Mutating a minibinder against a Rothia toxin

The starting design is an 88-residue minibinder that lays three helices and a connecting loop against its target, a toxin from Rothia or possibly one domain of it. All structures and binding effects here are predicted, not measured, and may be mistaken.

Target sequence: MKFIFLPSAAKHGYTEADALNAMENHMHEIHNFDGSRTPGRPTTTLHIGMAENGDIIEVLSHYITPDVIIFHCMKLRGKTLARVYSLDI

Starting design: MALSRAARRRLRRMREKRREFQRLFNEFSEYMRRNPNPSEAEKRRYSRMLLAVAASSGPPPPGEPGPEEDEEDMFSELLRLLRRRRSQ

Structure prediction before any mutation:
């Protein structure tokens, strides 16, 4: 199993090390975060954790056997919290 | 071997931020668990408090792509790579 940090995750100014730190030392982890909105797509895991500079970040990944694909990593967004808590915004 | 004074201050601030965020996150989660029909105003209030704690350098730039765009970028890249592996 490898962690693969994609360009889509890198474009928000955080590194693979930031994402791995937030995943390993997460404050919150939600499996199946996005549900089965699109049949046949892998489930999304959300980690909320801390980047090395102290920013609180959201990290999204898919498990695509045998690897973990990190496709999104940026500062925590209000829309992410809304989805976590089913907010009507 | 010993951390500098500046490094120790930074680590303390980070640990304090982590604890504060975790406390609010747990409090919000407990509110949601106890209230099957929670107030939208209260949910927004908690979300604003969590985001305020999370801010260390301001909000993300306006117009920044979100996770939906990132996920589509990922699938486009994976499809392209799979086609390359299949072709001779």
């Amino acid at each position: 199993m490898k962690f693969i940090f994609l360009p889509s995750a890198a474009k928000h100014g955080y590194t693979e090390a930031d994402a791995l730190n937030a995943m390993e030392n997460h404050m919150h982890e939600i499996h199946n975060f996005d549900g089965s909105r699109t049949p046949g797509r892998p489930t999304t895991t959300l980690h909320i954790g801390m980047a090395e500079n102290g920013d609180i970040i959201e990290v999204l990944s898919h498990y695509i056997t045998p690897d973990v694909i990190i496709f999104h990593c940026m500062k925590l967004r209000g829309k992410t919290l809304a989805r976590v808590y089913s907010l009507d915004i | 071997m010993a951390l500098s004074r500046a490094a120790r201050r930074r680590l303390r601030r980070m640990r304090e931020k982590r604890r504060e965020f975790q406390r609010l996150f747990n409090e919000f989660s407990e509110y949601m668990r106890r209230n099957p029909n929670p107030s939208e105003a209260e949910k927004r209030r908690y979300s604003r408090m969590l985001l305020a704690v999370a801010a260390s350098s301001g909000p993300p730039p306006p117009g920044e792509p979100g996770p939906e765009e990132d996920e589509e970028d990922m699938f486009s890249e994976l499809l392209r790579l799979l086609r390359r592996r299949r072709s001779q």

On binder helix 1, F21 rests among target M27, I48, I56 and L76, while F25 and F28 reach target Y85. Helix 2 lies against target I56, G78 and L81. Helix 3 covers another patch, which includes target K11, H12, F71 and H72. Each trial mutates the running best, which at first is this design.

Trial 1 makes M32->V, and predicted binding is about the same. In helix 1, M32 touches target Y85, whereas the shorter valine finds no steady partner. That contact appears dispensable, and the running best keeps M32.

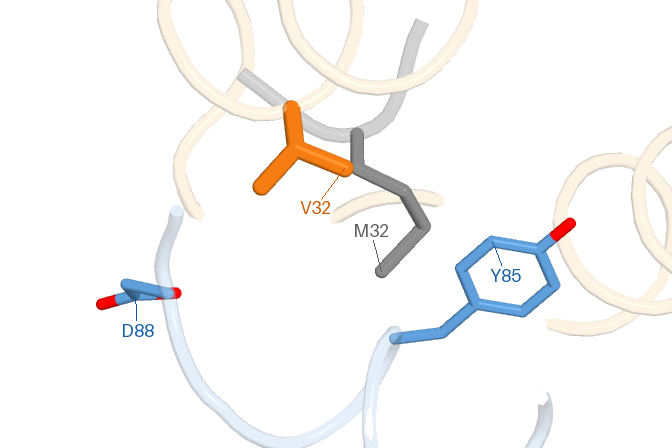
M32->V near target Y85 and D88, with the old side chain gray, the new one orange and target residues blue. Throughout, dashed lines are the polar contacts of just the one model drawn; some don't hold up in repeat predictions, and the text doesn't count them.

Trial 2, R18->M, gives a far poorer predicted binder. From helix 1, R18 hydrogen-bonds to the backbone of target N25 and lies along target M27 and M50. Methionine keeps only the M27 contact. Arginine probably suits this site because its stem covers nonpolar surface while its tip donates a hydrogen bond. R18 stays.

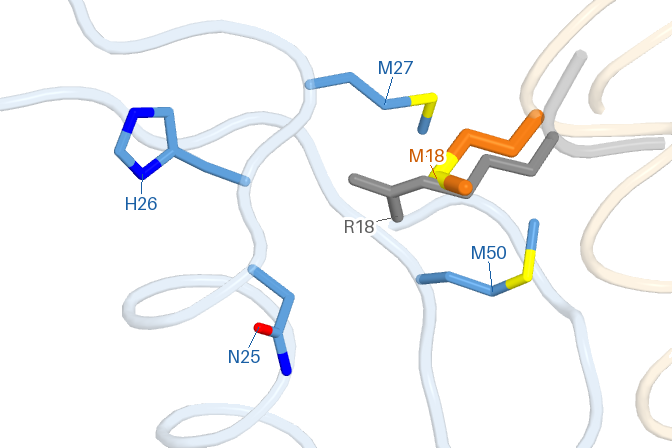
R18->M beside target N25, H26, M27 and M50.

Trial 3 combines M14->F, Q22->K and E68->R, and predicted binding is far weaker. Beforehand, M14 and Q22 in helix 1 meet target N53 and G54, and target M27, respectively, while E68 in helix 3 grazes target R83. The variant cannot be placed reliably. A rigid ring at 14 may fit badly, but no single mutation can be blamed, and all are dropped.

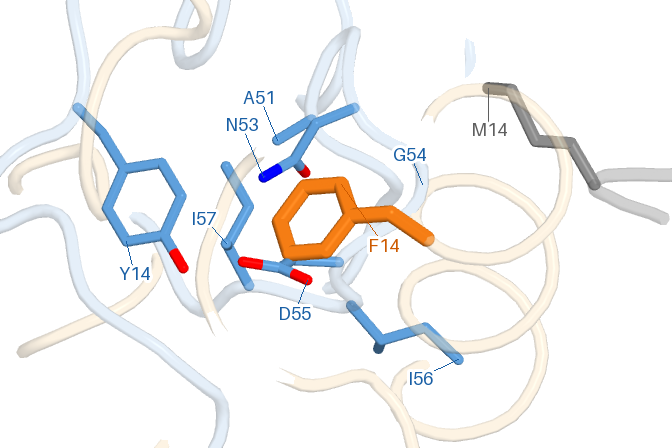
M14->F, overlaid on the earlier pose, near target N53, G54 and I56.

Trial 4 combines Q22->M, D70->E and M74->F, and the result is a better predicted binder. M22 keeps the contact with target M27, but the pose shifts and helix 3 changes partners. D70 had a salt bridge to target K11 and hydrogen bonds to target H12 and H72; E70 instead touches target R77 and hydrogen-bonds to the backbone of target G78. M74 lay among target L6, H62, I69 and F71; F74 settles against target G78, L81, A82 and Y85.

The small glycine and alanine on this target helix plausibly leave room for a ring between their larger neighbors, although the trial cannot apportion credit. All three mutations enter the running best.

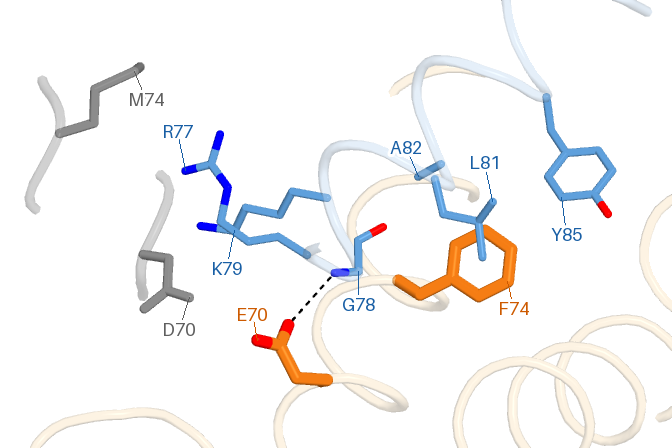
M74->F and D70->E near target R77, G78, L81, A82 and Y85, with the old binder overlaid on the new pose.

With R10->I, F21->I, E77->Q and L78->W, trial 5 yields much weaker predicted binding. In the running best, R10 in helix 1 hydrogen-bonds to the backbone of target E52, and F21 meets target M27, I56 and L76. In helix 3, E77 touches target K79 and A82, and L78 also touches A82. Losing the ring at 21 may matter, but the variant has no trustworthy pose to show it. None is kept.

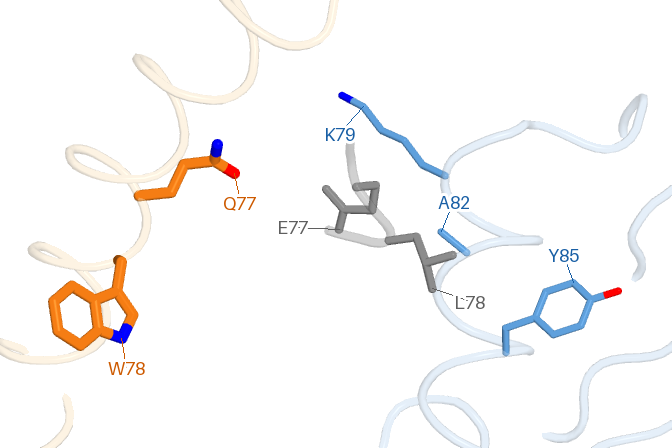
E77->Q and L78->W, overlaid on the earlier pose, near target K79, A82 and Y85.

Trial 6 introduces F21->V, M32->I, A54->L and F74->I, making a far poorer predicted binder. Its placement is uncertain. Both phenylalanines give way to smaller, branched side chains that probably cover less nonpolar surface. Leucine may also crowd target I56, which A54 touches from helix 2, and M32's contact with target I89 may change. These effects cannot be separated, and the set is discarded.

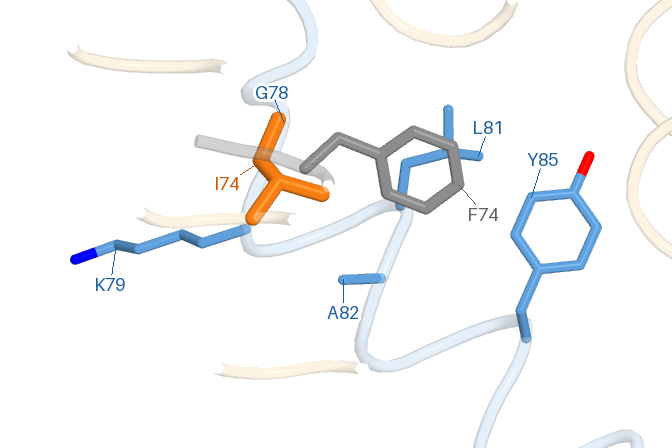
F74->I beside target G78, L81, A82 and Y85.

In trial 7, F25->W, S56->L and E77->H make predicted binding far weaker. F25 had fitted among target H28, L81, V84 and Y85, where tryptophan may be too large. Leucine cannot supply the side-chain hydrogen bond from loop residue S56 to target K75, and histidine removes a negative charge beside target K79. Without a dependable pose these remain possibilities, and the running best stands.

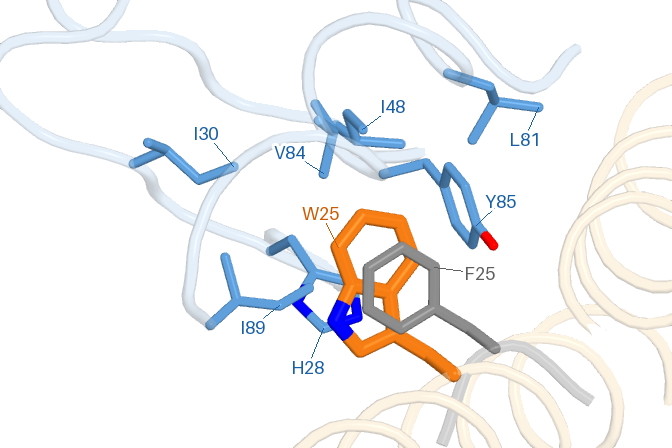
F25->W among target H28, I48, L81, V84 and Y85.

Trial 8, R34->S, leaves predicted binding essentially unchanged. Neither side chain at this helix 1 position holds a steady contact with the target, which fits the result. R34 is retained.

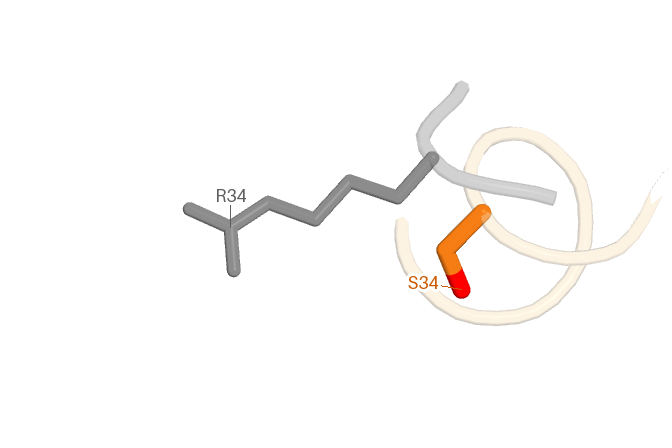
R34->S, with no target residue close enough to draw.

Trial 9 makes R18->L, A54->L, L78->H and R85->Q, and the variant is a much poorer predicted binder. R18 had hydrogen-bonded to the target backbone at N25 and H26, as had R85, in helix 3, at S86 and I89. A54 and L78 had touched target I56 and A82, respectively. No reliable pose emerges. Trial 2 suggests that losing R18 could suffice, so little is learned about the other mutations, and all are dropped.

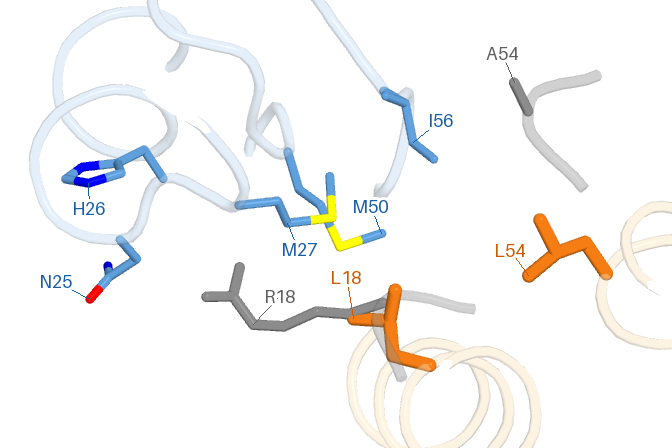
R18->L and A54->L, overlaid on the earlier pose, near target N25, H26, M27, M50 and I56.

Trial 10 makes N35->E, L50->I, S56->P and R86->A, and predicted binding is stronger. Binder positions 35 and 86 have no steady target contact before or after. In helix 2, I50 keeps leucine's contacts with target L81 and Y85. P56 rests against target K75 without serine's hydrogen bond, and binder F21 regains a contact with target I48 lost in trial 4. Proline may stiffen the loop helpfully, but its effect is not isolated. All four mutations are carried forward.

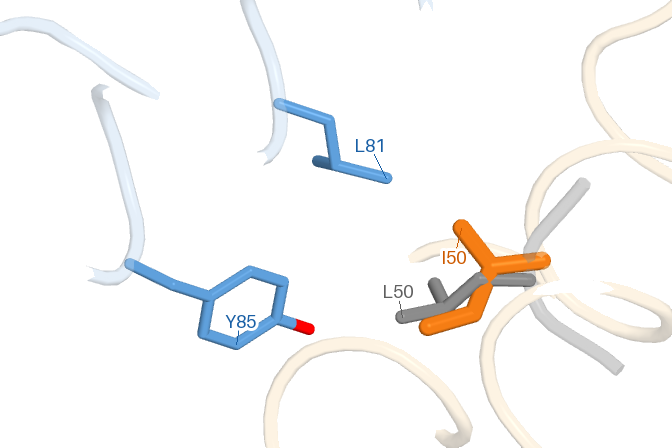
L50->I beside target L81 and Y85.

Trial 11, with L24->E, S29->V and F74->D, produces a far poorer predicted binder. L24 and S29 in helix 1 only brush target Y85, whereas F74 covers the nonpolar face of the target helix. Burying a charged aspartate there would probably be costly, though the variant's pose is unresolved and the other mutations may contribute. None is adopted.

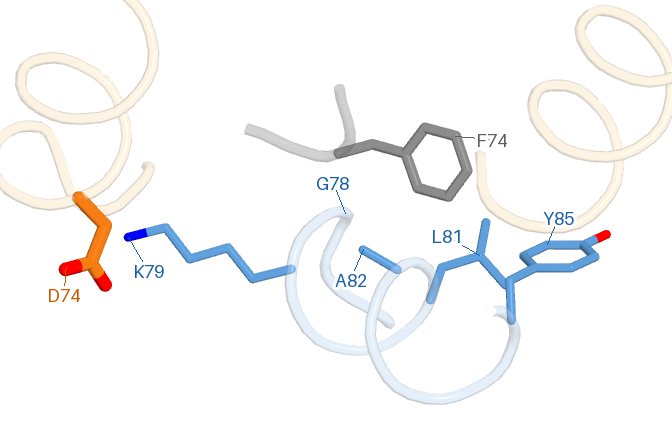
F74->D, overlaid on the earlier pose, near target G78, L81, A82 and Y85.

Trial 12, S47->V, gives a better predicted binder. Neither residue at this helix 2 position touches the target steadily, so local contacts do not explain the gain. Elsewhere, binder E77 now reaches target R83 and binder L78 reaches target S86, perhaps through a small adjustment between the binder's helices. V47 joins the running best.

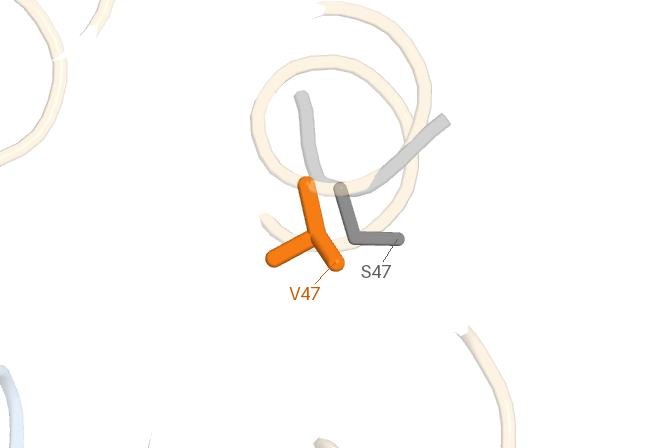
S47->V, with no target residue near enough to show.

Trial 13 makes F21->P, and predicted binding is far weaker. The pose changes, and proline keeps contact with target M27 and I56 but loses I48 and L76. Proline also lacks the backbone hydrogen that a helix uses for bonding, so the loss may reflect both a missing ring and a distorted helix 1. F21 stays.

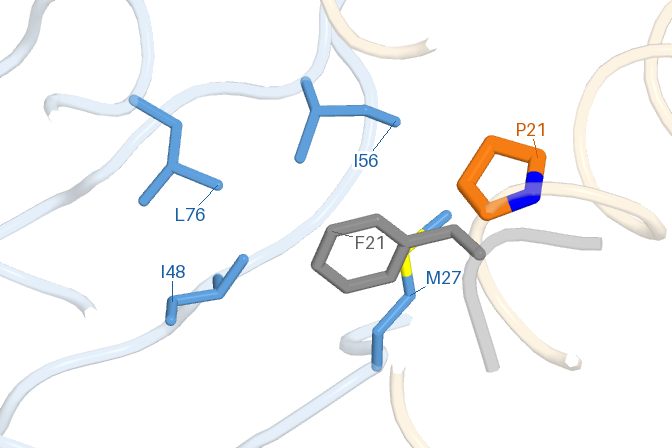
F21->P among target M27, I48, I56 and L76.

After M14->Q in trial 14, predicted binding is much as before. M14 lies against target M50, N53 and G54. Glutamine still touches G54 and hydrogen-bonds to the backbone of target E52 and N53. The polar bonds seem to offset the lost nonpolar contact, and the running best keeps M14.

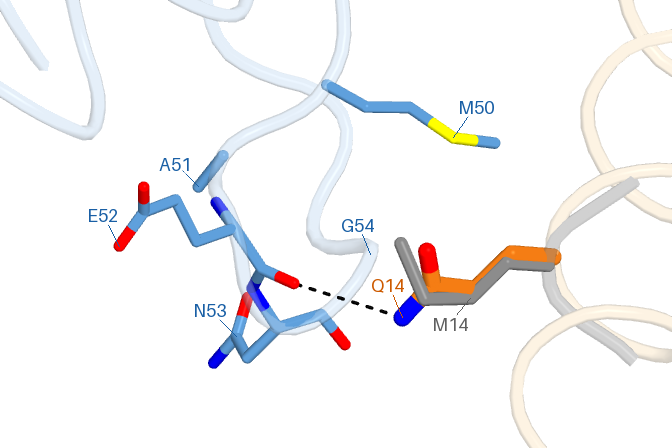
M14->Q beside target M50, E52, N53 and G54.

Trial 15, F74->M, gives a poorer predicted binder. Methionine still meets target G78, L81 and Y85 but misses A82, which binder L78 now touches in place of target S86. Binder E77 loses target R83, and binder P65 loses its backbone hydrogen bond to target K75. This reversal isolates one mutation from trial 4 and suggests that the ring seats helix 3 better than a flexible chain does. F74 remains.

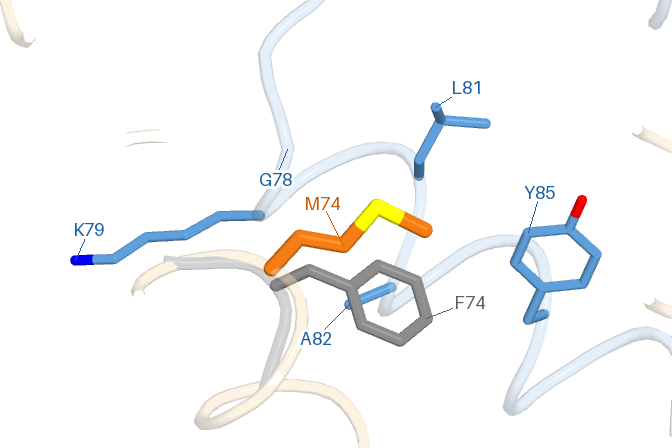
F74->M beside target G78, L81, A82 and Y85.

Trial 16 combines I50->R, P56->D and F74->R, and predicted binding is much weaker. I50 had touched target L81, P56 target K75, and F74 the target helix from G78 to Y85. All three become charged, and the variant cannot be positioned with confidence. Charge on the nonpolar surface around target L81 is a likely cause, though not an isolated one. The running best is unchanged.

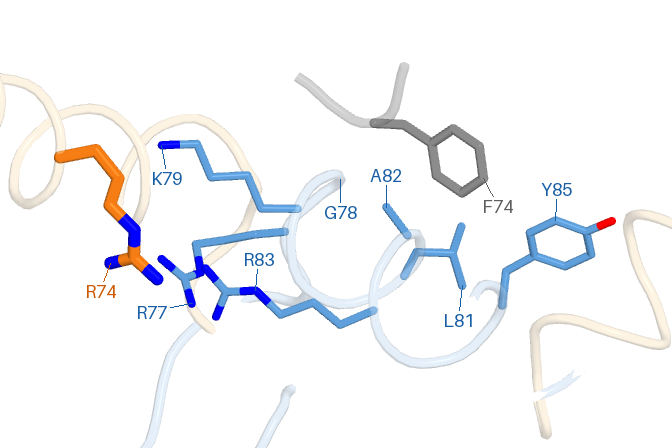
F74->R, overlaid on the earlier pose, near target G78, K79, L81, A82 and Y85.

The overall best is the design from trial 12, a far better predicted binder than the start. It carries Q22->M, N35->E, S47->V, L50->I, S56->P, D70->E, M74->F and R86->A, and its interface is modelled with confidence.

Final design: MALSRAARRRLRRMREKRREFMRLFNEFSEYMRREPNPSEAEKRRYVRMILAVAAPSGPPPPGEPGPEEEEEDFFSELLRLLRRRASQ

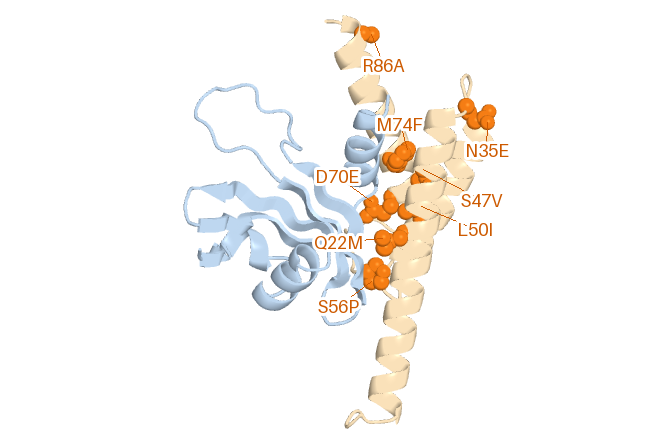
The final complex, with the target pale blue, the binder pale orange and side chains that differ from the start as orange spheres.

The predictions favor a binder that covers two nonpolar areas with aromatic rings: F21 against target M27, I48, I56 and L76, and F25, F28 and F74 along the target helix bearing L81 and Y85. Single mutations most clearly support phenylalanine at 74, arginine at 18 for its bonds to the target backbone, and phenylalanine at 21, though there only against proline. Valine is favored over serine at 47, apparently indirectly.

In the final model, binder M22, I50, A54 and P56 add nonpolar contacts, E70 and R85 hydrogen-bond to the target backbone, and E64 and E77 form salt bridges with target K75 and R83, though none is tested alone. Binder positions 14, 32 and 34 tolerate the single mutations tried. The predictions disfavor losing R18 or putting proline at 21 and, less certainly because the mutations came in groups, charge at 50 or 74, smaller branched side chains at 21 or 74, and extra bulk at 25 or 54.